User: A loop glutamate stands out at this site, bringing a negative charge to the edge of several largely hydrophobic strands. The target is an NAD(P)-binding domain-containing protein from Thermus scotoductus, possibly just one domain of it, and the binder is a nanobody.

Target sequence: MLGLIGLGRMGLSMAKRWRARSLPVVGYDPDLEAQARARKEGIRVASSLADLAGQLTSPKTFWLMVPAGAVDSVLEGLAPYLSPEDLVVDGGNSFYRESQRRGEALAQKGVGFVDVGVSGFPG

Starting nanobody: EVQLVESGGGLVQAGGSLGLSCSASGLTVSTHNVGWYRQAPGKQREFVARIYFIGIPEYADTVKGRFTISRDNAKNTVYLQMNSLKPEDTAVYYCSSKVSEDIYYWGQGTLVTVSS

How do they meet?

Model: Structures and outcomes here are computed rather than measured, with each effect drawn from comparing modelled interfaces. Numbering is sequential along each chain, without an antibody scheme.

That glutamate is target Glu85. It forms a hydrogen bond with the binder's framework Tyr37 and a salt bridge with Arg50 in CDR2. Also in CDR2, Tyr52, Ile54 and Ile56 cover the hydrophobic strands. In CDR3, Lys98 lies against target Pro59 and Glu85, while Glu101 hydrogen-bonds to target Ser58 and Ser83.

User: What does the first step, p.Ile54Leu in CDR2, do?

Model: The variant is predicted to bind far more weakly, so the starting design stays. Ile54 rests against target Trp63 and Leu87, whereas with leucine the nanobody cannot be placed reliably. Both side chains are hydrophobic and equal in size, which suggests that shape matters here.

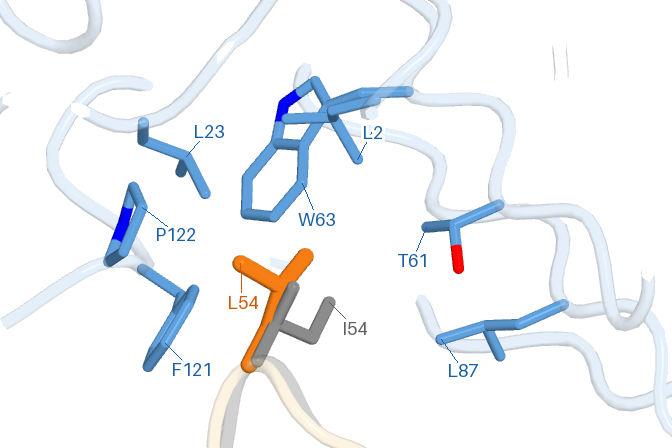
Binder p.Ile54Leu on the earlier pose near target Trp63, Leu87 and Phe121, with the old side chain gray, the new one orange and target residues blue. Each close-up shows one of several predicted models, with close polar atoms joined by dashes; the text follows the consensus of the predictions, so the two can differ.

User: What about p.Phe53Trp + p.Tyr104Arg, in CDR2 and CDR3?

Model: The pair is predicted to strengthen binding and gives the best design so far. Phe53 only grazes target Leu23 and Thr61, but tryptophan, with its ring NH, hydrogen-bonds to Thr61. Arg104 turns a marginal contact with target Glu85 into a salt bridge. These gains apparently outweigh the loss of binder Lys98's hydrogen bond to the target Pro84 backbone, though this step cannot divide the credit.

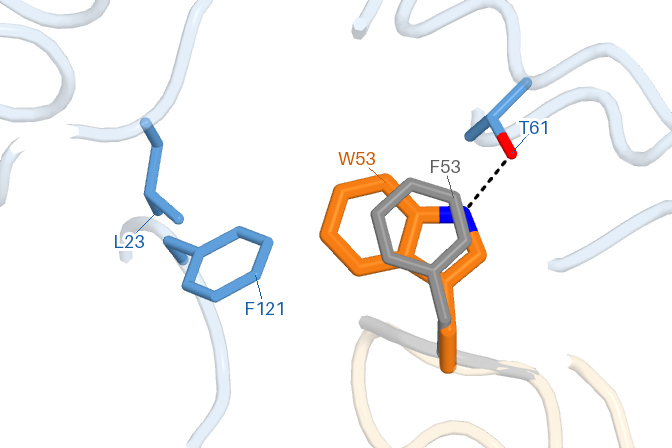
Binder p.Phe53Trp beside target Leu23, Thr61 and Phe121.

User: And p.Ile54Val + p.Ile56Asn, both in CDR2?

Model: This scores far below the best design so far and is dropped. Beforehand, Ile54 contacts target Trp63, Leu87 and Phe121, and Ile56 contacts target Val114. Afterwards, no dependable complex emerges. Shrinking one side chain and making the other polar may leave this greasy surface poorly covered.

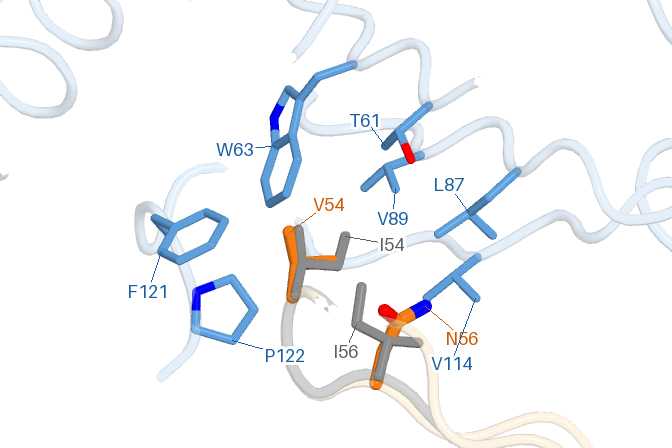
Binder p.Ile54Val + p.Ile56Asn on the earlier pose, with target Trp63, Leu87, Val114 and Phe121.

User: How does p.Val99Lys in CDR3 fare?

Model: It is a poorer predicted binder, so valine stays. Either residue merely brushes target Ser58, and the contacts do not explain the decline.

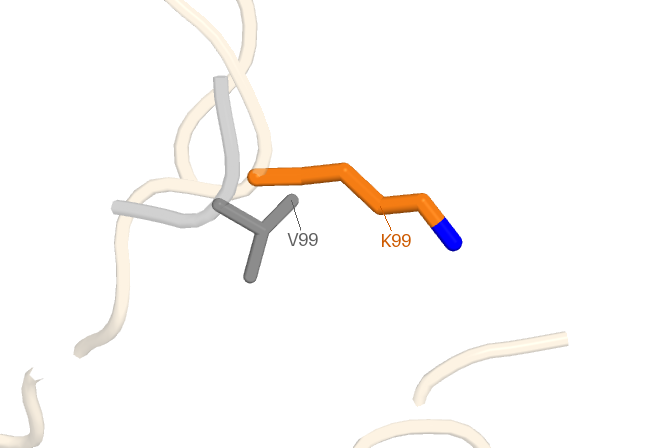
Binder p.Val99Lys, with no target residue near enough to draw.

User: What happens with p.Asn33Asp + p.Ser100Gln, in CDR1 and CDR3?

Model: The design is expected to be a much weaker binder, and neither mutation is kept. Asn33 lightly touches target Pro59 and Glu85, and Ser100 skims target Ser58. The variant's placement is uncertain. Aspartate might repel Glu85, but the larger glutamine could also be responsible.

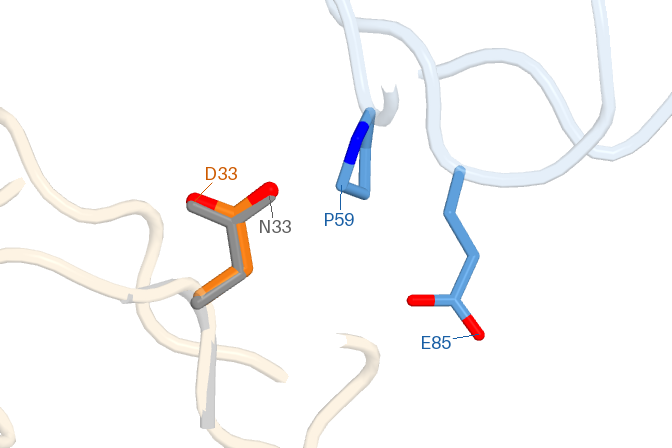
Binder p.Asn33Asp on the earlier pose, with target Pro59 and Glu85.

User: What of p.Trp53Ile + p.Arg104Met?

Model: The combination is predicted to weaken binding and is set aside. Isoleucine loses the hydrogen bond to target Thr61, and neutral methionine loses the salt bridge to target Glu85, which also gives up its bond to binder Tyr37. Binder Asn33 gains a hydrogen bond to the Glu85 backbone and Ile54 reaches target Leu2, seemingly without making up the difference.

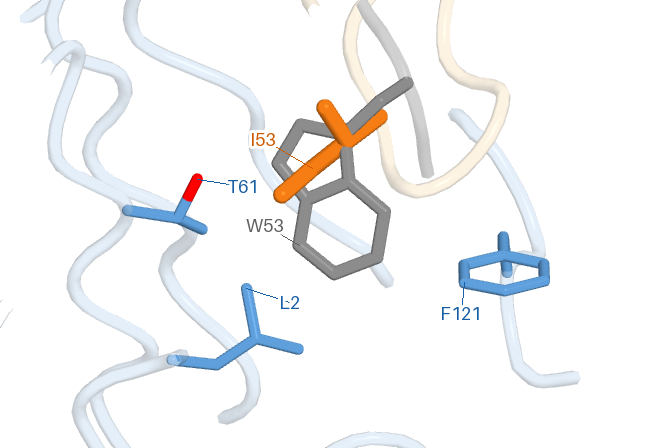
Binder p.Trp53Ile with target Leu2, Thr61 and Phe121.

User: And p.Ile56Val?

Model: It scores about level with the best design so far, which keeps isoleucine. Both side chains sit against target Val114, so the smaller branched hydrophobe appears sufficient.

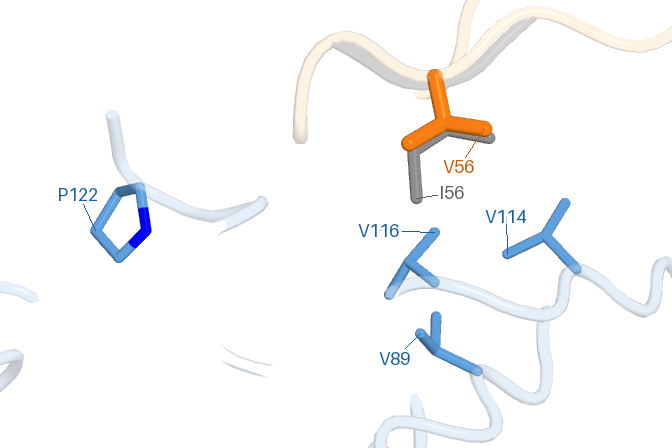
Binder p.Ile56Val near target Val89, Val114 and Val116.

User: What does p.Lys98Ala in CDR3 do?

Model: It is predicted to weaken binding greatly, so lysine remains. Lysine lies along target Pro59 and Glu85, while alanine hardly reaches either. Lost packing is a likely cause, and removing a positive charge near the glutamate may add to it.

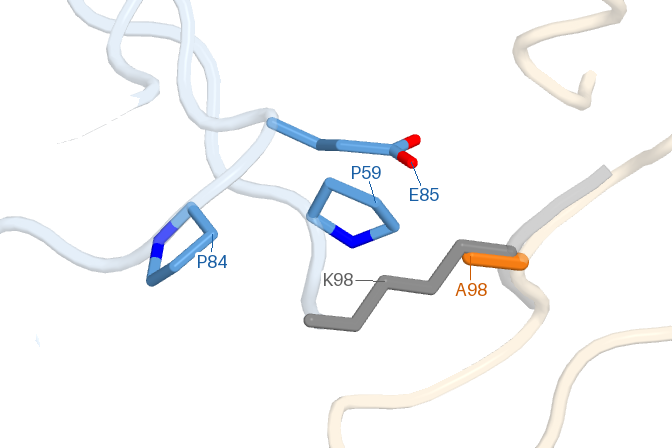
Binder p.Lys98Ala with target Pro59, Pro84 and Glu85.

User: How about p.Arg50His + p.Ile54Lys in CDR2?

Model: This is a far poorer predicted binder and is discarded. Arg50 pairs with target Glu85, and Ile54 nestles against target Trp63, Leu87 and Phe121, but the variant has no trustworthy binding mode. Losing the salt bridge or putting a charge into the hydrophobic patch could each do harm.

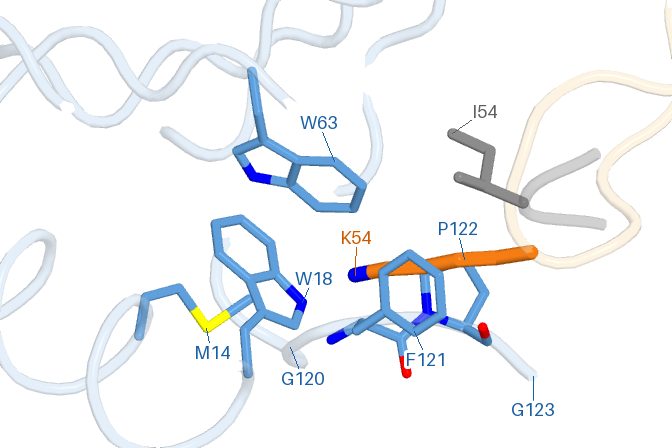
Binder p.Ile54Lys on the earlier pose, with target Met14, Trp18, Trp63 and Phe121.

User: And p.Arg50His alone?

Model: It also scores far below the best design so far, and arginine stays. Again the complex is poorly defined. Histidine is shorter and mostly neutral, so it probably cannot replace the packing and salt bridge at target Glu85. Because this mutation is damaging by itself, the previous step says little about binder Lys54.

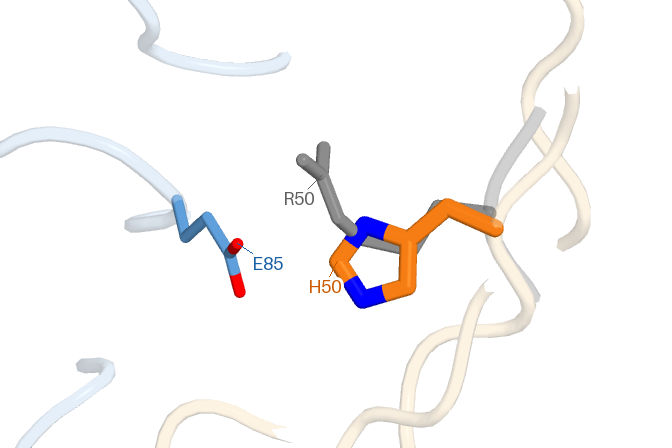
Binder p.Arg50His with target Glu85.

User: What comes of p.Thr28Asp + p.Glu101Leu, in CDR1 and CDR3?

Model: This design is predicted to bind more tightly, and both mutations carry forward. Binder position 28 makes no lasting target contact either way. At 101, leucine trades glutamate's hydrogen bond to target Ser58 for packing against it. Removing a negative charge near an acidic target loop may help, but neither mutation is tested alone.

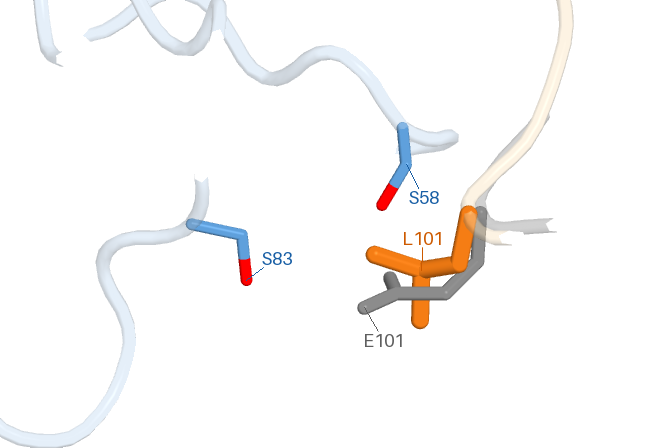
Binder p.Glu101Leu beside target Ser58 and Ser83.

User: And p.Val99Ser + p.Arg104Ser in CDR3?

Model: A much weaker binder is expected, so both are dropped. Val99 only grazes target Ser58, while Arg104 forms a salt bridge with target Glu85. With the serines, no reliable arrangement appears. The lost charge pair is a plausible cause, although position 99 has also shown sensitivity.

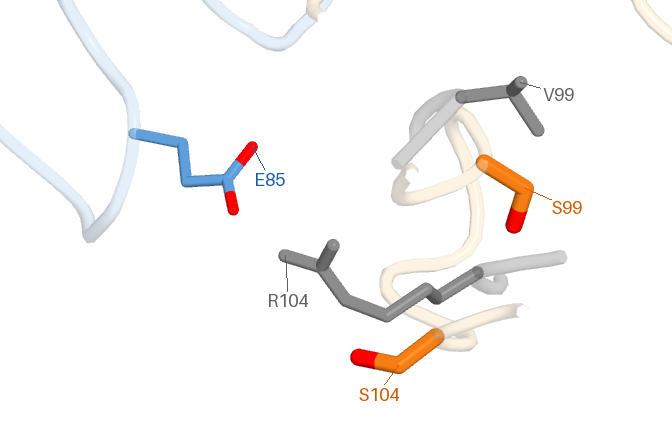
Binder p.Val99Ser + p.Arg104Ser with target Glu85.

User: What does p.Glu58Met in the binder's CDR2 do?

Model: It yields a better predicted binder, which becomes the best design so far. Glutamate scarcely meets target Gly112, whereas methionine settles against it. A flexible, nonpolar side chain plausibly suits a strand position that has no side chain of its own.

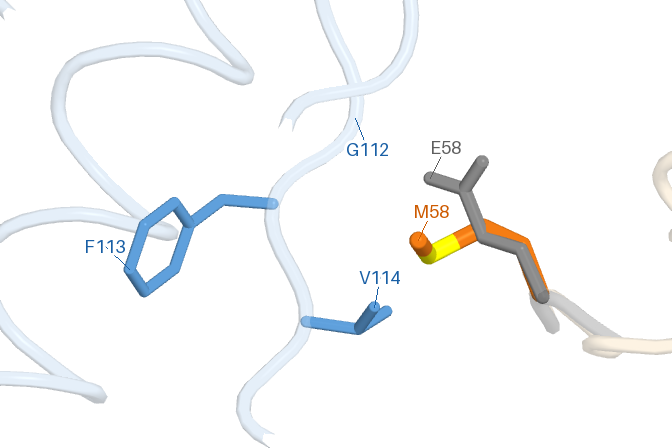
Binder p.Glu58Met with target Gly112, Phe113 and Val114.

User: What about p.Arg104Tyr, restoring the starting residue?

Model: The reversion is predicted to bind more weakly, so arginine is retained. The salt bridge to target Glu85 gives way to a faint contact, and binder Leu101 loses its packing against target Ser58. This step isolates position 104 and supports a contribution from the arginine itself.

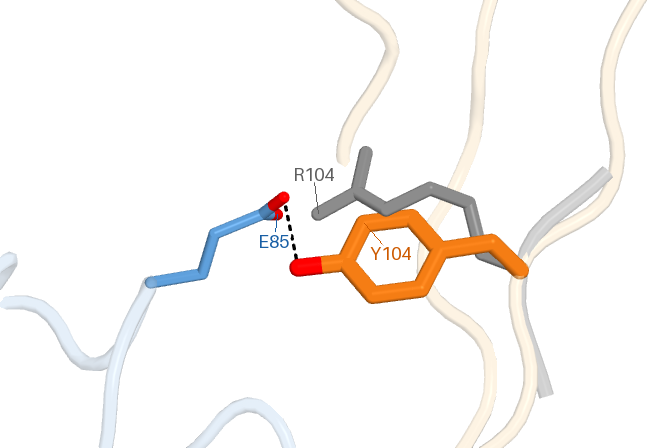
Binder p.Arg104Tyr beside target Glu85.

User: How does p.Lys98Pro + p.Leu101Ser in CDR3 compare?

Model: It scores below the best design so far and is not kept. Proline keeps the packing against target Pro59 but not Glu85, and serine makes only a glancing contact with target Ser58, which leucine covers. Reduced packing at either position could account for the result.

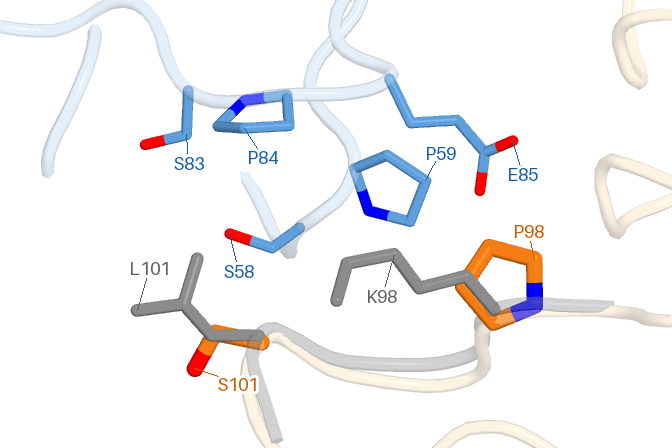
Binder p.Lys98Pro + p.Leu101Ser with target Ser58, Pro59 and Glu85.

User: And p.Tyr52His + p.Arg104Lys, in CDR2 and CDR3?

Model: Together they are predicted to weaken binding sharply, and neither is adopted. Histidine keeps tyrosine's contact with target Leu87 and adds packing and a hydrogen bond at target Thr61, while lysine preserves the salt bridge to target Glu85. Binder Ile56 gains contact with target Trp63, but binder Trp53 loses its bond to Thr61. These exchanges do not readily explain so large a drop.

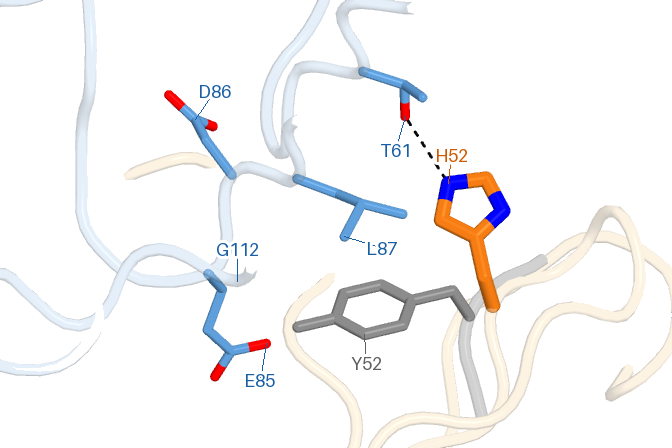
Binder p.Tyr52His near target Thr61, Glu85 and Leu87.

User: What happens with p.Arg50Leu + p.Val99Arg, in CDR2 and CDR3?

Model: The variant is expected to be a far weaker binder and is discarded. Leucine still touches target Glu85 but cannot form a salt bridge, and binder Tyr37 loses its hydrogen bond there. Arg99 only skims target Ser58, where valine skims Ser58 and Pro59. The losses at Glu85 are the likelier cause, though the two mutations are not separated.

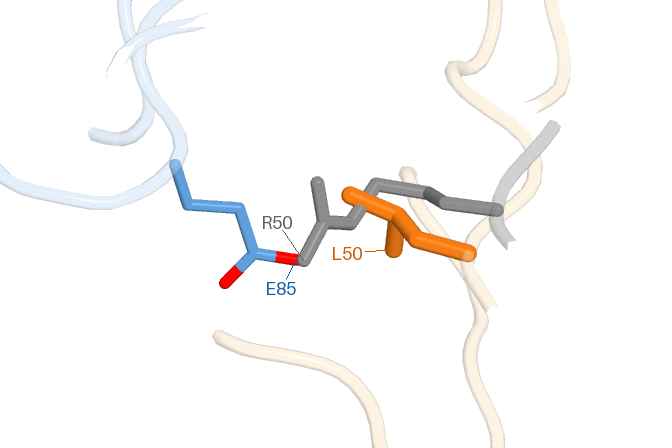
Binder p.Arg50Leu beside target Glu85.

User: Which design is best overall?

Model: It is the one carrying p.Thr28Asp + p.Phe53Trp + p.Glu58Met + p.Glu101Leu + p.Tyr104Arg. It is predicted to bind far more tightly than the start, with a confidently modelled interface.

Final nanobody: EVQLVESGGGLVQAGGSLGLSCSASGLDVSTHNVGWYRQAPGKQREFVARIYWIGIPMYADTVKGRFTISRDNAKNTVYLQMNSLKPEDTAVYYCSSKVSLDIRYWGQGTLVTVSS

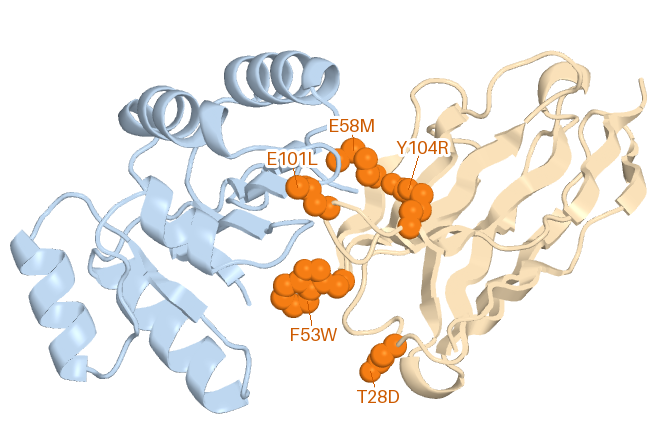
The whole final complex, with the target pale blue, the binder pale orange and side chains that differ from the start as orange spheres.

User: What does this target want from a binder?

Model: The predictions favor surrounding target Glu85 with long, positive side chains and a hydrogen-bond donor. Binder Arg50 and Arg104 supply salt bridges, Tyr37 donates the hydrogen bond, and Lys98 lies across Glu85 and target Pro59.

Over the strands, they favor well-fitted aromatic and hydrophobic residues: binder Tyr52 on target Leu87, Ile54 on target Trp63 and Leu87, isoleucine or valine at 56 on target Val114, and Met58 on target Gly112. Binder Trp53, which bonds to target Thr61 and rests on target Leu23, and Leu101, against target Ser58, complete the interface, though neither is tested alone.

The predictions argue against replacing either of the binder's arginines at Glu85, trimming Lys98 to alanine, or putting lysine at 99. Even conservative swaps call for care, since leucine in place of binder Ile54 is expected to weaken binding greatly.